# Mutating an antibody Fv against a DUF4258 protein

The starting design is an antibody Fv that sits across strands and adjoining loops of a DUF4258 domain-containing protein from the Parcubacteria group.

Target: MQKKNPLFPQKPALKWTMHVKGKMRFYGLSESRVKRVIAHPERAEAGIAPKTTAVMQPITKKGKITQEIWVMYQDKKTQRTIITAWRYPGKSPVRETIPIPGNIRDELQREGYLT

Starting design: VH: QVQLQQSGADLVRPGASVKLSCTASGFTLSDFTMHWVKQRPEQGLEWIGRIYSSTGDTKYAPKFQDKATLTADTSSNTAYLQLSSLTSEDTAVYYCGRGYSINSWGQGTTLTVSS VL: DIVMTQSQKLMSTSVGDRVSITCKASQIVKRYVAWYQQKPGQSPKPLIYLAYNRHTGVPDRFTGSGSGTDFTLTINNVQSDDLADYFCLQYYSDPYTFGAGTKLELK

Co-folded model of the target and the binder:
């Protein structure tokens, strides 16, 4: 018997860019953690490139947000491209430009993700 | 796997206070904004407020400022809504929600205030 | 407070149709609009956040659009399971405010 829940998860095919693989190594982020942030974000904002989304989960210690894990991705029909990820030290302002490090922005520009 | 389990239906008398609970499983409550929402047939959905339990930050809708108190217990992974000085206008279904955009909801608690 | 107006309270449609449910904000809310589906006796189910991002598991026949003040939830190829109330939410400014809802009936 098929369950009658139209909101059952449908998972797009994931494409991991070389850029995000590099950042995951640099920041110590597993595929599992990145997927968790995408599936269960605390907050979502517009990404810095057309048709991109950035999502985050904070990390809290001693009653304070000490960092945020950010993931930027782009959806097309059946594919989700995970473009980059980073750790932001502290708490970012809501409803503002995402706290993407300048070096990551520059790398994405050179790799053609911002046009 | 991610679930918000709310306390069962309650019947209370006018003038009393009540404390409704929302227990999180599959995630750490202190990592997310938690919301409370009231629903009545004629009044629709009304946002009561939010709490970020790791910092204790709260925000209330003005109409609930003197009616509702939001708290959380990080050791039991539970958020609470306390309603004071109950009247028939407080008869409603109350939902808890998770995330800045309220992207996950509990099953709701029916509160009946009856003389 | 920002008022979210859903001008259509009730919409009647048939399986296979395309339906557009509108929501208008009394002030600019940029993209900070979410959409929910609610069936009788159930809690709201998230469909859309950030005006047009589908929540995980939401079929692609549900699309959100709009920015600023005018927002639309479009349901393509309506199914019998889509019989429900649909609400918008602005989360740009406190207090968060919901639209009054649009009930979708199937003939």
């Amino acid at each position: 018997m098929q369950k009658k829940n139209p909101l059952f998860p449908q998972k797009p095919a994931l494409k991991w860019t070389m850029h995000v693989k590099g950042k995951m190594r640099f920041y110590g982020l597993s595929e599992s953690r990145v997927k968790r942030v995408i599936a269960h974000p605390e907050r979502a904002e517009a990404g810095i490139a057309p048709k991109t989304t950035a999502v985050m989960q904070p990390i809290t210690k001693k009653g304070k947000i000490t960092q945020e894990i950010w993931v930027m991705y782009q959806d097309k029909k059946t594919q989700r491209t995970i473009i980059t990820a980073w750790r932001y030290p502290g708490k970012s302002p809501v409803r503002e430009t995402i706290p993407i490090p300048g070096n990551i922005r520059d790398e994405l520009q050179r790799e053609g993700y911002l046009t | 796997q991610v679930q918000l389990q709310q306390s069962g239906a309650d019947l209370v008398r006018p003038g009393a206070s009540v404390k409704l609970s929302c227990t999180a499983s599959g995630f750490t409550l202190s990592d997310f904004t938690m919301h409370w929402v009231k629903q009545r047939p004629e009044q629709g959905l009304e946002w009561i407020g939010r709490i970020y339990s790791s910092t204790g930050d709260t925000k209330y809708a003005p109409k609930f400022q003197d009616k509702a108190t939001l708290t959380a217990d990080t050791s039991s992974n539970t958020a609470y809504l306390q309603l004071s000085s109950l009247t028939s206008e407080d008869t409603a279904v109350y939902y808890c929600g998770r995330g800045y955009s309220i992207n996950s909801w509990g099953q709701g608690t029916t509160l009946t205030v009856s003389s | 407070d920002i008022v979210m107006t859903q001008s259509q309270k009730l919409m009647s449609t048939s399986v296979g149709d395309r339906v557009s449910i509108t929501c208008k904000a009394s002030q600019i809310v940029k993209r900070y609009v979410a959409w929910y589906q609610q069936k009788p006796g159930q809690s709201p189910k998230p469909l859309i956040y950030l005006a047009y991002n589908r929540h995980t598991g939401v079929p692609d026949r549900f699309t959100g659009s709009g920015s600023g003040t005018d927002f639309t939830l479009t349901i393509n190829n309506v199914q019998s399971d889509d019989l429900a109330d649909y609400f918008c939410l602005q989360y740009y400014s406190d207090p968060y405010t919901f639209g009054a809802g649009t009930k979708l009936e199937l003939k």

Numbering is sequential along each chain. H: and L: mark the binder's heavy and light chains, and target residues have no prefix. H:Tyr100 pairs backbone to backbone with Glu42, while the light chain covers Ala44 and Glu45. Both chains meet Arg95.

Every structure and every gain, loss or tie here is a computed estimate, not a measurement. Each trial starts from the parent sequence, the best design so far, and only an improvement is carried forward.

## Trial 1: H:Thr33→Gly, H:Tyr52→Arg, L:Tyr91→His

H:Thr33 hydrogen-bonds to Glu42, H:Tyr52 rests against Ile65, and the L:Tyr91 backbone bonds to Arg95. What do glycine, arginine and histidine do here?

Predicted affinity falls. H:Arg52 forms a salt bridge with Glu42 and the backbone bonds survive, but this may not repay the lost threonine side-chain bond and Ile65 packing.

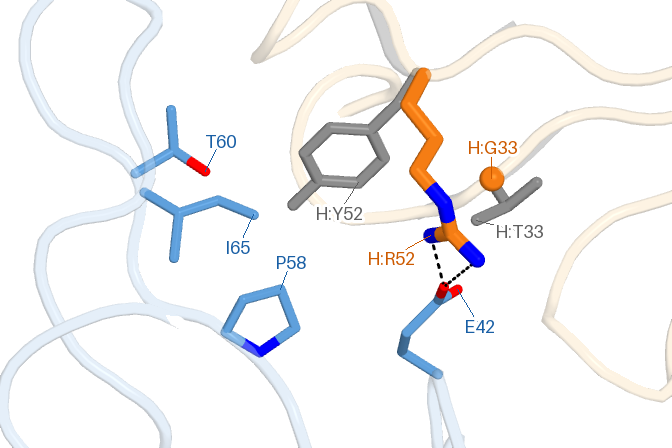
H:Tyr52→Arg and H:Thr33→Gly near Glu42 and Ile65, with old side chains gray, new ones orange and target residues blue. Only one of the repeated predictions is pictured each time, with dashes for its possible hydrogen bonds; the text counts only contacts that most of the models share.

## Trial 2: L:Tyr32→Val

L:Tyr32 hydrogen-bonds to Glu45 and lies against Arg95. How does valine compare?

It is expected to hurt greatly, and the binder cannot be placed reliably. Valine probably lacks both the reach and the hydroxyl to link these residues.

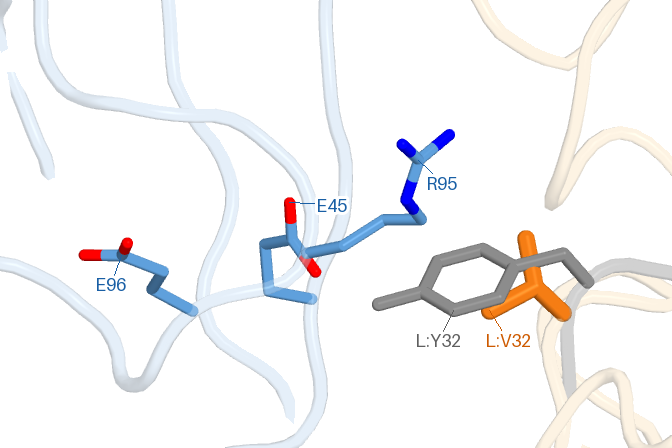
L:Tyr32→Val beside Glu45 and Arg95.

## Trial 3: H:Ser54→Thr, L:Leu50→Tyr, L:Thr56→Ala

H:Ser54 touches Thr60, L:Leu50 covers Ala44 and Glu45, and L:Thr56 has no consistent partner. What follows from threonine, tyrosine and alanine?

The set is predicted to impair binding severely. No dependable complex emerges, so crowding by the larger L:Tyr50 is only a guess.

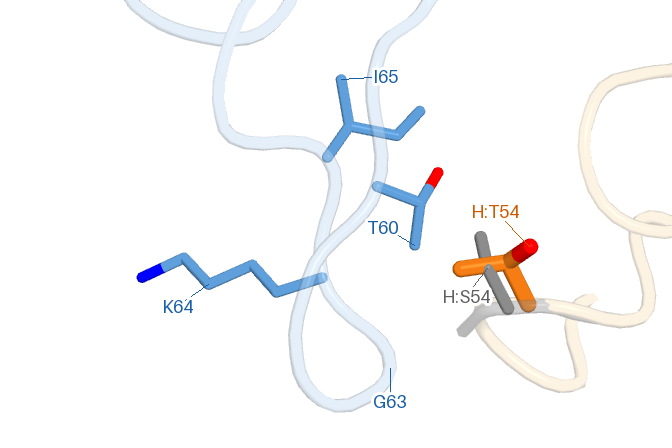
H:Ser54→Thr near Thr60 and Lys64.

## Trial 4: H:Thr55→Asp

H:Thr55 only grazes Gly63. What happens with aspartate?

Predicted affinity rises, and the mutation joins the parent sequence. H:Asp55 meets Lys91 in a salt bridge, the likely source of the gain. Nearby, H:Ser54 shifts from Thr60 to Lys64, and H:Asp31 reaches Pro58.

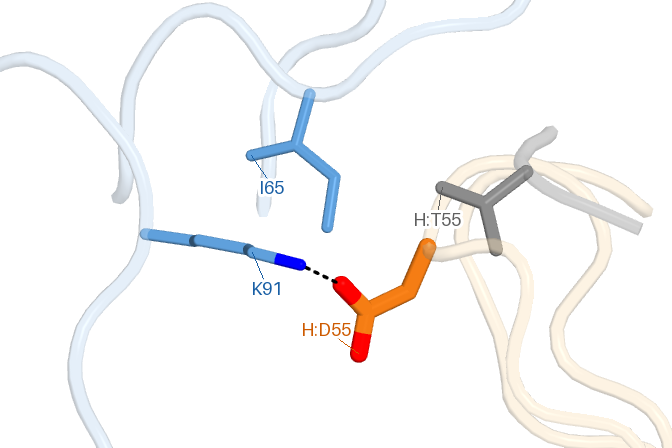
H:Thr55→Asp near Ile65 and Lys91, with the old binder laid onto the new pose.

## Trial 5: H:Tyr52→Phe, H:Gly99→Arg, L:Tyr32→Arg

H:Tyr52 contacts Glu42 and Ile65, H:Gly99 skims Glu42, and L:Tyr32 links Glu45 and Arg95. How do phenylalanine and two arginines fare?

The modelled interaction gets much weaker, with no trustworthy placement. Arginine might crowd the glycine site or repel Arg95, but the effects cannot be separated.

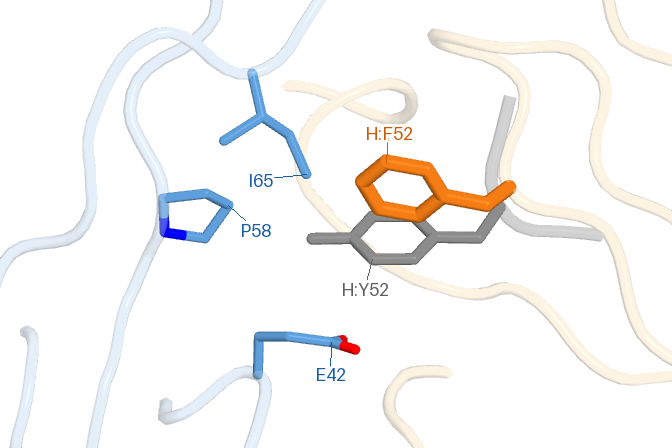
H:Tyr52→Phe near Glu42 and Ile65, with the variant laid onto the earlier pose.

## Trial 6: H:Tyr100→Glu

Besides its backbone pairing, H:Tyr100 lies against Glu42, Arg43, Val94 and Arg95, and hydrogen-bonds to the last. What does glutamate change?

It is expected to reduce affinity. The backbone pairing holds and a salt bridge to Arg95 forms, but the ring's packing disappears and the new charge sits near Glu45. Those costs probably outweigh the bridge.

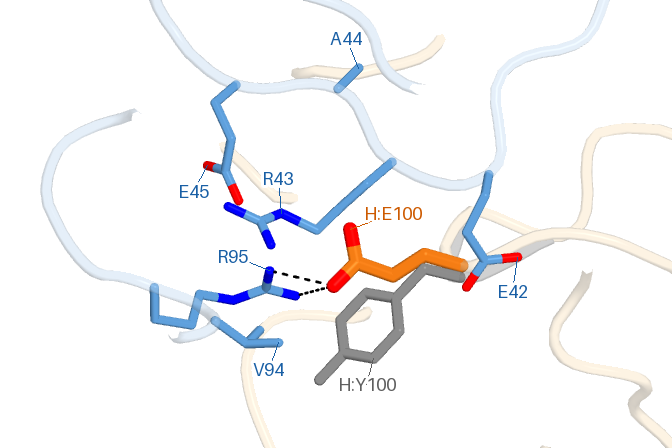
H:Tyr100→Glu among Glu42, Glu45 and Arg95.

## Trial 7: H:Phe32→Tyr, H:Tyr52→Ile, H:Tyr100→Asn

All three rings touch Glu42, and their other partners include Pro41, Ile65 and Arg95, respectively. What if they become tyrosine, isoleucine and asparagine?

Predicted affinity falls sharply, and the binding geometry is uncertain. Disturbed aromatic packing around Glu42 is a plausible cause.

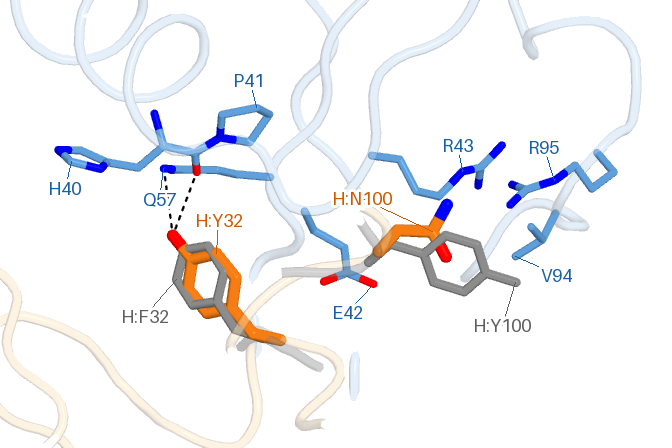
H:Tyr100→Asn and H:Phe32→Tyr around Pro41, Glu42 and Arg95.

## Trial 8: L:Arg31→Ser, L:Tyr32→Ile, L:Leu50→Arg

L:Arg31 brushes Ala46, L:Tyr32 spans Glu45 and Arg95, and L:Leu50 covers Ala44 and Glu45. How do serine, isoleucine and arginine compare?

Together they are expected to hurt badly, leaving no reliable pose. The result resembles the earlier replacements of L:Tyr32, although the other mutations may contribute.

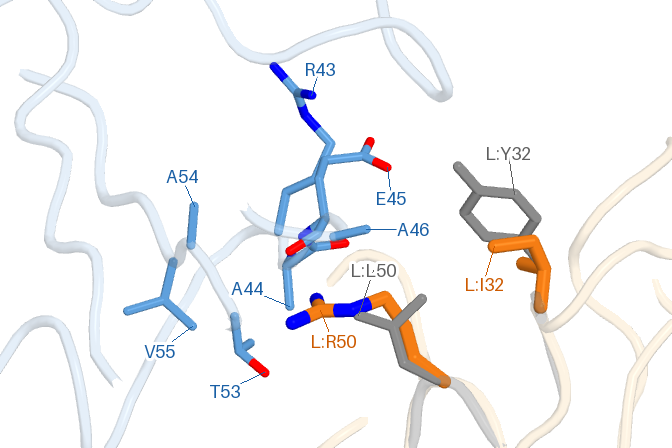
L:Leu50→Arg and L:Tyr32→Ile near Ala44 and Glu45, with the variant laid onto the earlier pose.

## Trial 9: H:Ser30→Thr, H:Asp31→Glu, L:Tyr49→Phe

H:Ser30 grazes Thr60, H:Asp31 touches Pro58 and bonds to Thr60, and framework L:Tyr49 touches Ala44 and bonds to Tyr73. What do these conservative swaps do?

They are predicted to improve binding, and all three enter the parent sequence. H:Glu31 still meets Pro58 and L:Phe49 still meets Ala44, but both hydrogen bonds go. The contacts do not explain the gain.

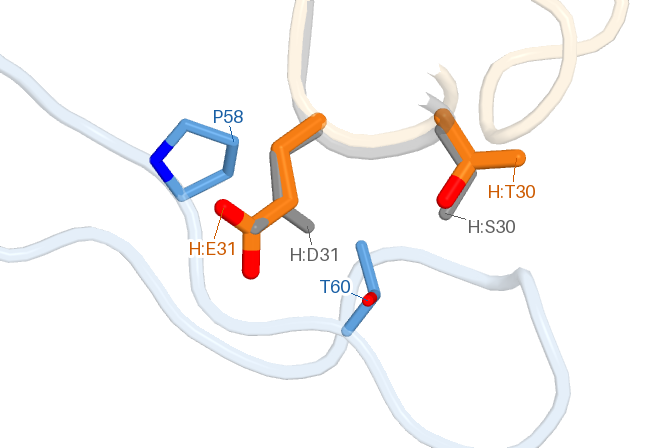
H:Asp31→Glu and H:Ser30→Thr beside Pro58 and Thr60.

## Trial 10: L:Tyr92→Lys

L:Tyr92 holds Arg95 through packing and a backbone hydrogen bond. What happens with lysine?

Predicted affinity stays about level, so tyrosine remains. The backbone bond persists, and a new salt bridge from L:Asp94 to Arg95 may offset the lost packing.

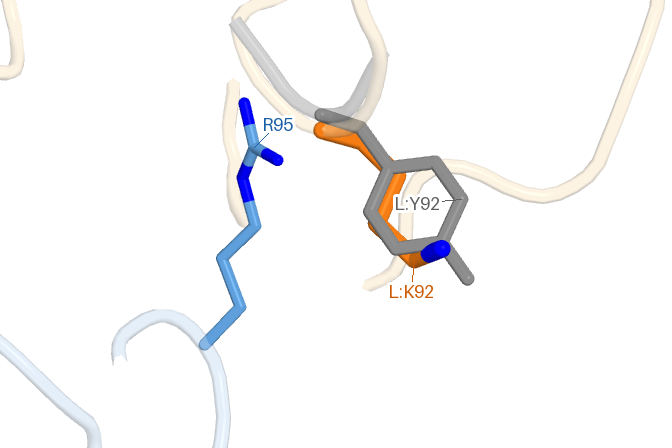
L:Tyr92→Lys beside Arg95.

## Trial 11: H:Ser53→Thr

H:Ser53 makes only glancing contact with Gly63. What does threonine's extra methyl do?

The modelled interaction is essentially unchanged, and serine stays. Threonine is just as peripheral, apparently finding nothing to pack against.

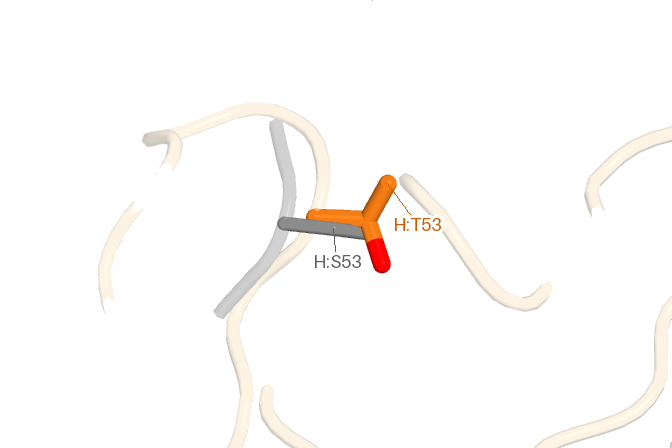
H:Ser53→Thr, with no target residue close enough to draw.

## Trial 12: H:Phe32→Trp

H:Phe32 nestles against Pro41, Glu42 and Gln57. How does tryptophan fare?

It is expected to hurt. The larger ring trades Gln57 for His40, while H:Val2 loses His40 and H:Tyr100 loses its packing against Arg95. Despite new contacts elsewhere, the bulk seems to unsettle its neighbors.

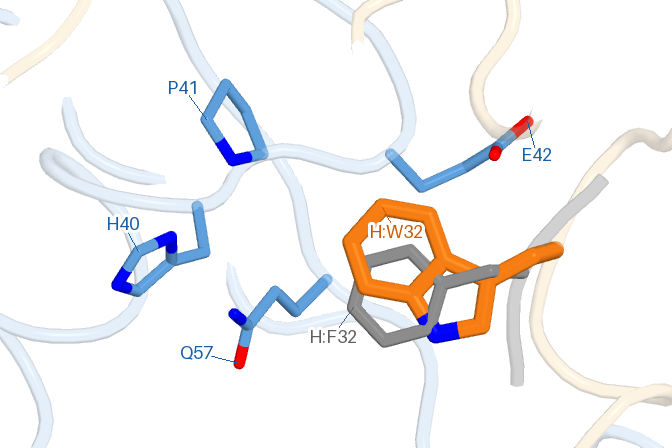
H:Phe32→Trp among His40, Pro41, Glu42 and Gln57.

## Trial 13: L:Leu50→Asn

L:Leu50 lies over Ala44 and Glu45. What follows from asparagine, similar in size but polar?

Predicted affinity falls steeply. Asparagine still touches Ala44 and adds a hydrogen bond to its backbone, but loses Glu45. This patch appears to prefer nonpolar cover, perhaps because burying an amide costs it its bonds to water.

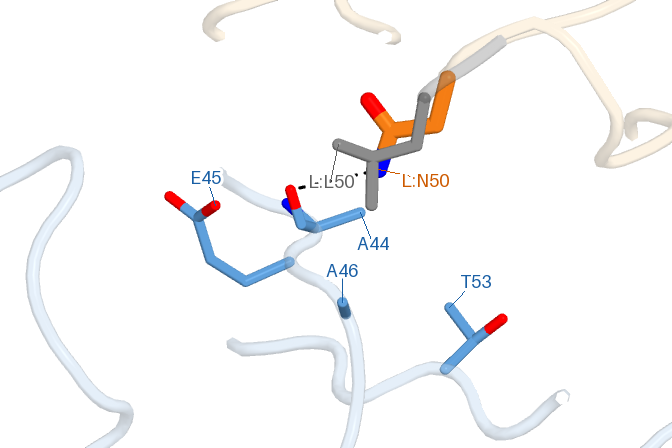
L:Leu50→Asn beside Ala44 and Glu45.

## Trial 14: H:Gly99→Ser, H:Tyr100→Glu, L:Tyr92→Lys

H:Gly99 skims Glu42, H:Tyr100 stretches from Glu42 to Arg95, and L:Tyr92 also holds Arg95. What do serine, glutamate and lysine do together?

The modelled interaction gets weaker. H:Ser99 gains packing with Glu42, but L:Lys92 scarcely reaches Arg95. H:Glu100 again pairs with Arg95 while sitting near Glu45, probably carrying the same costs as it does alone.

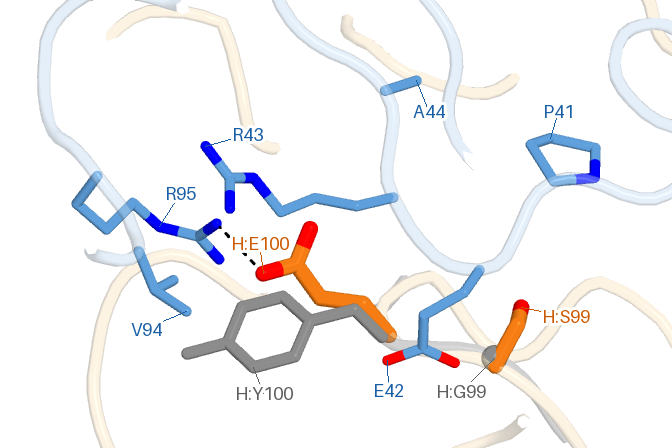
H:Tyr100→Glu and H:Gly99→Ser near Glu42 and Arg95.

## Trial 15: L:Thr56→Asn

L:Thr56 lightly brushes Ile38, Ala39 and Arg80. How does asparagine compare?

It is expected to make little difference, and threonine stays. Asparagine only skirts Ala39 and Arg80, suggesting that neither side chain contributes much.

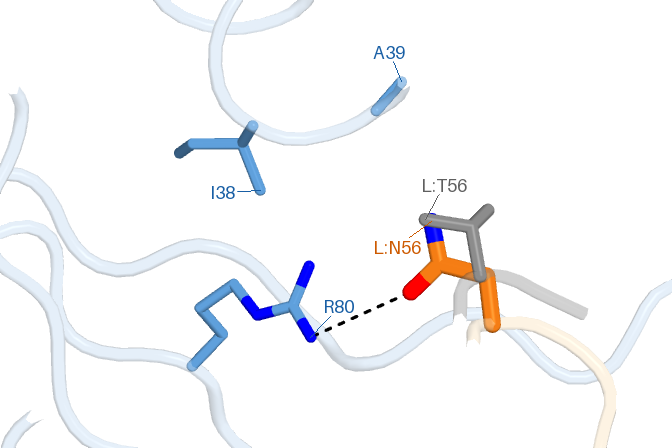
L:Thr56→Asn near Ile38, Ala39 and Arg80.

## Trial 16: H:Ser54→Glu, H:Tyr100→Asp, L:Leu50→Thr

H:Ser54 touches Lys64, H:Tyr100 spans Glu42 to Arg95, and L:Leu50 covers Ala44 and Glu45. What comes of two acids and a threonine?

They are expected to reduce affinity greatly. H:Glu54 forms a salt bridge with Lys91 and H:Asp100 with Arg95, yet most of the ring's packing vanishes and L:Thr50 hardly reaches the target. The charge pairs seem unable to replace that close fit.

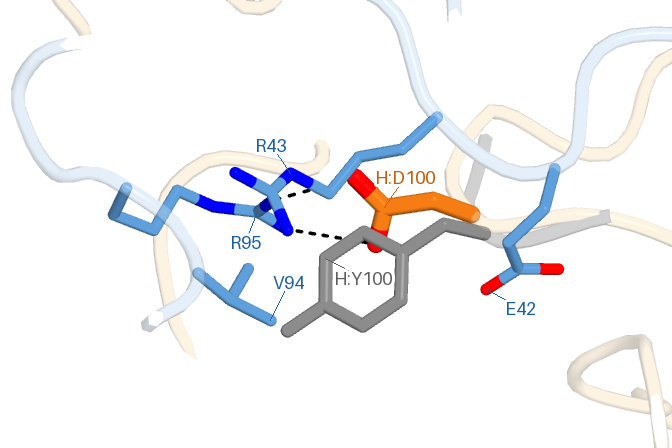
H:Tyr100→Asp among Glu42, Arg43 and Arg95.

## Trial 17: H:Tyr100→Ile

H:Tyr100 contacts both the Glu42–Arg43 strand and the Val94–Arg95 loop. What happens with isoleucine?

It is predicted to impair binding severely. The strand contacts remain, but those with the loop disappear. Since glutamate keeps a link to Arg95 and costs less, reaching that loop probably matters more than hydrophobicity alone.

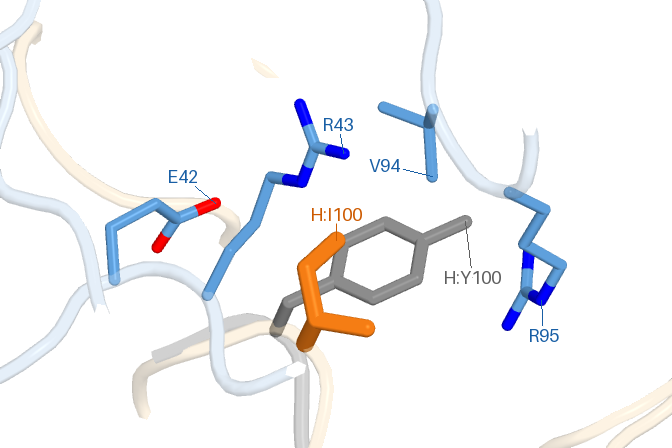
H:Tyr100→Ile among Glu42, Arg43, Val94 and Arg95.

## Trial 18: L:Tyr91→Ser, L:Ser93→Gly, L:Tyr96→Thr

L:Tyr91 bonds to Arg95 through its backbone, while L:Ser93 and L:Tyr96 only graze it. What do three smaller residues do?

The set is expected to enhance affinity and is kept. L:Ser91 adds a side-chain hydrogen bond to Arg95, as does H:Ser101, and H:Arg50 no longer sits near that like charge. L:Arg31 gains bonds to Thr52 and Thr53, while L:Gly93 and L:Thr96 make no lasting contact. Extra room may let Arg95 settle better, though no single mutation can take the credit.

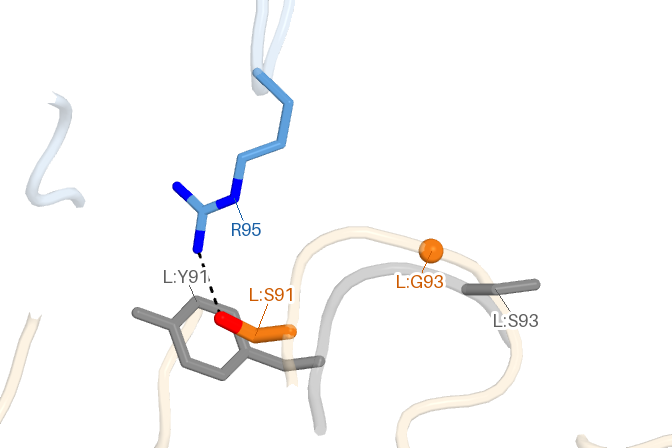
L:Tyr91→Ser and L:Ser93→Gly beside Arg95.

## The final design

The best design comes from trial 18, and its predicted binding is far better than at the start. It carries H:Ser30→Thr, H:Asp31→Glu, H:Thr55→Asp, L:Tyr49→Phe, L:Tyr91→Ser, L:Ser93→Gly and L:Tyr96→Thr.

Final design: VH: QVQLQQSGADLVRPGASVKLSCTASGFTLTEFTMHWVKQRPEQGLEWIGRIYSSDGDTKYAPKFQDKATLTADTSSNTAYLQLSSLTSEDTAVYYCGRGYSINSWGQGTTLTVSS VL: DIVMTQSQKLMSTSVGDRVSITCKASQIVKRYVAWYQQKPGQSPKPLIFLAYNRHTGVPDRFTGSGSGTDFTLTINNVQSDDLADYFCLQSYGDPTTFGAGTKLELK

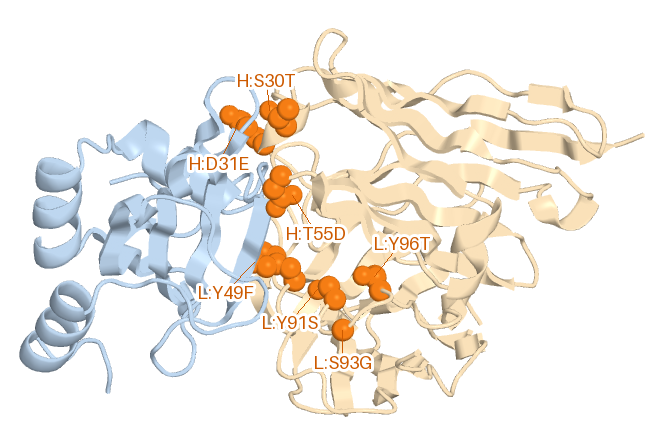
The final complex, with the target pale blue, the binder pale orange and the changed side chains as orange spheres.

## What this target wants

The predictions favor a binder that holds both the Glu42–Glu45 strand and Arg95. Tyrosine at H:100 and L:32 spans these regions, leucine at L:50 gives nonpolar cover to Ala44 and Glu45, and phenylalanine suits H:32 better than tryptophan. Around this core, they favor aspartate at H:55 facing Lys91 and, as a group, small residues at L:91, L:93 and L:96. H:53, L:56 and L:92 tolerate the single swaps tried.

The predictions argue against replacing the two central tyrosines, making L:50 polar or enlarging H:32. A salt bridge is expected to help when added at the edge of this interface, but not when it costs the packing at its center.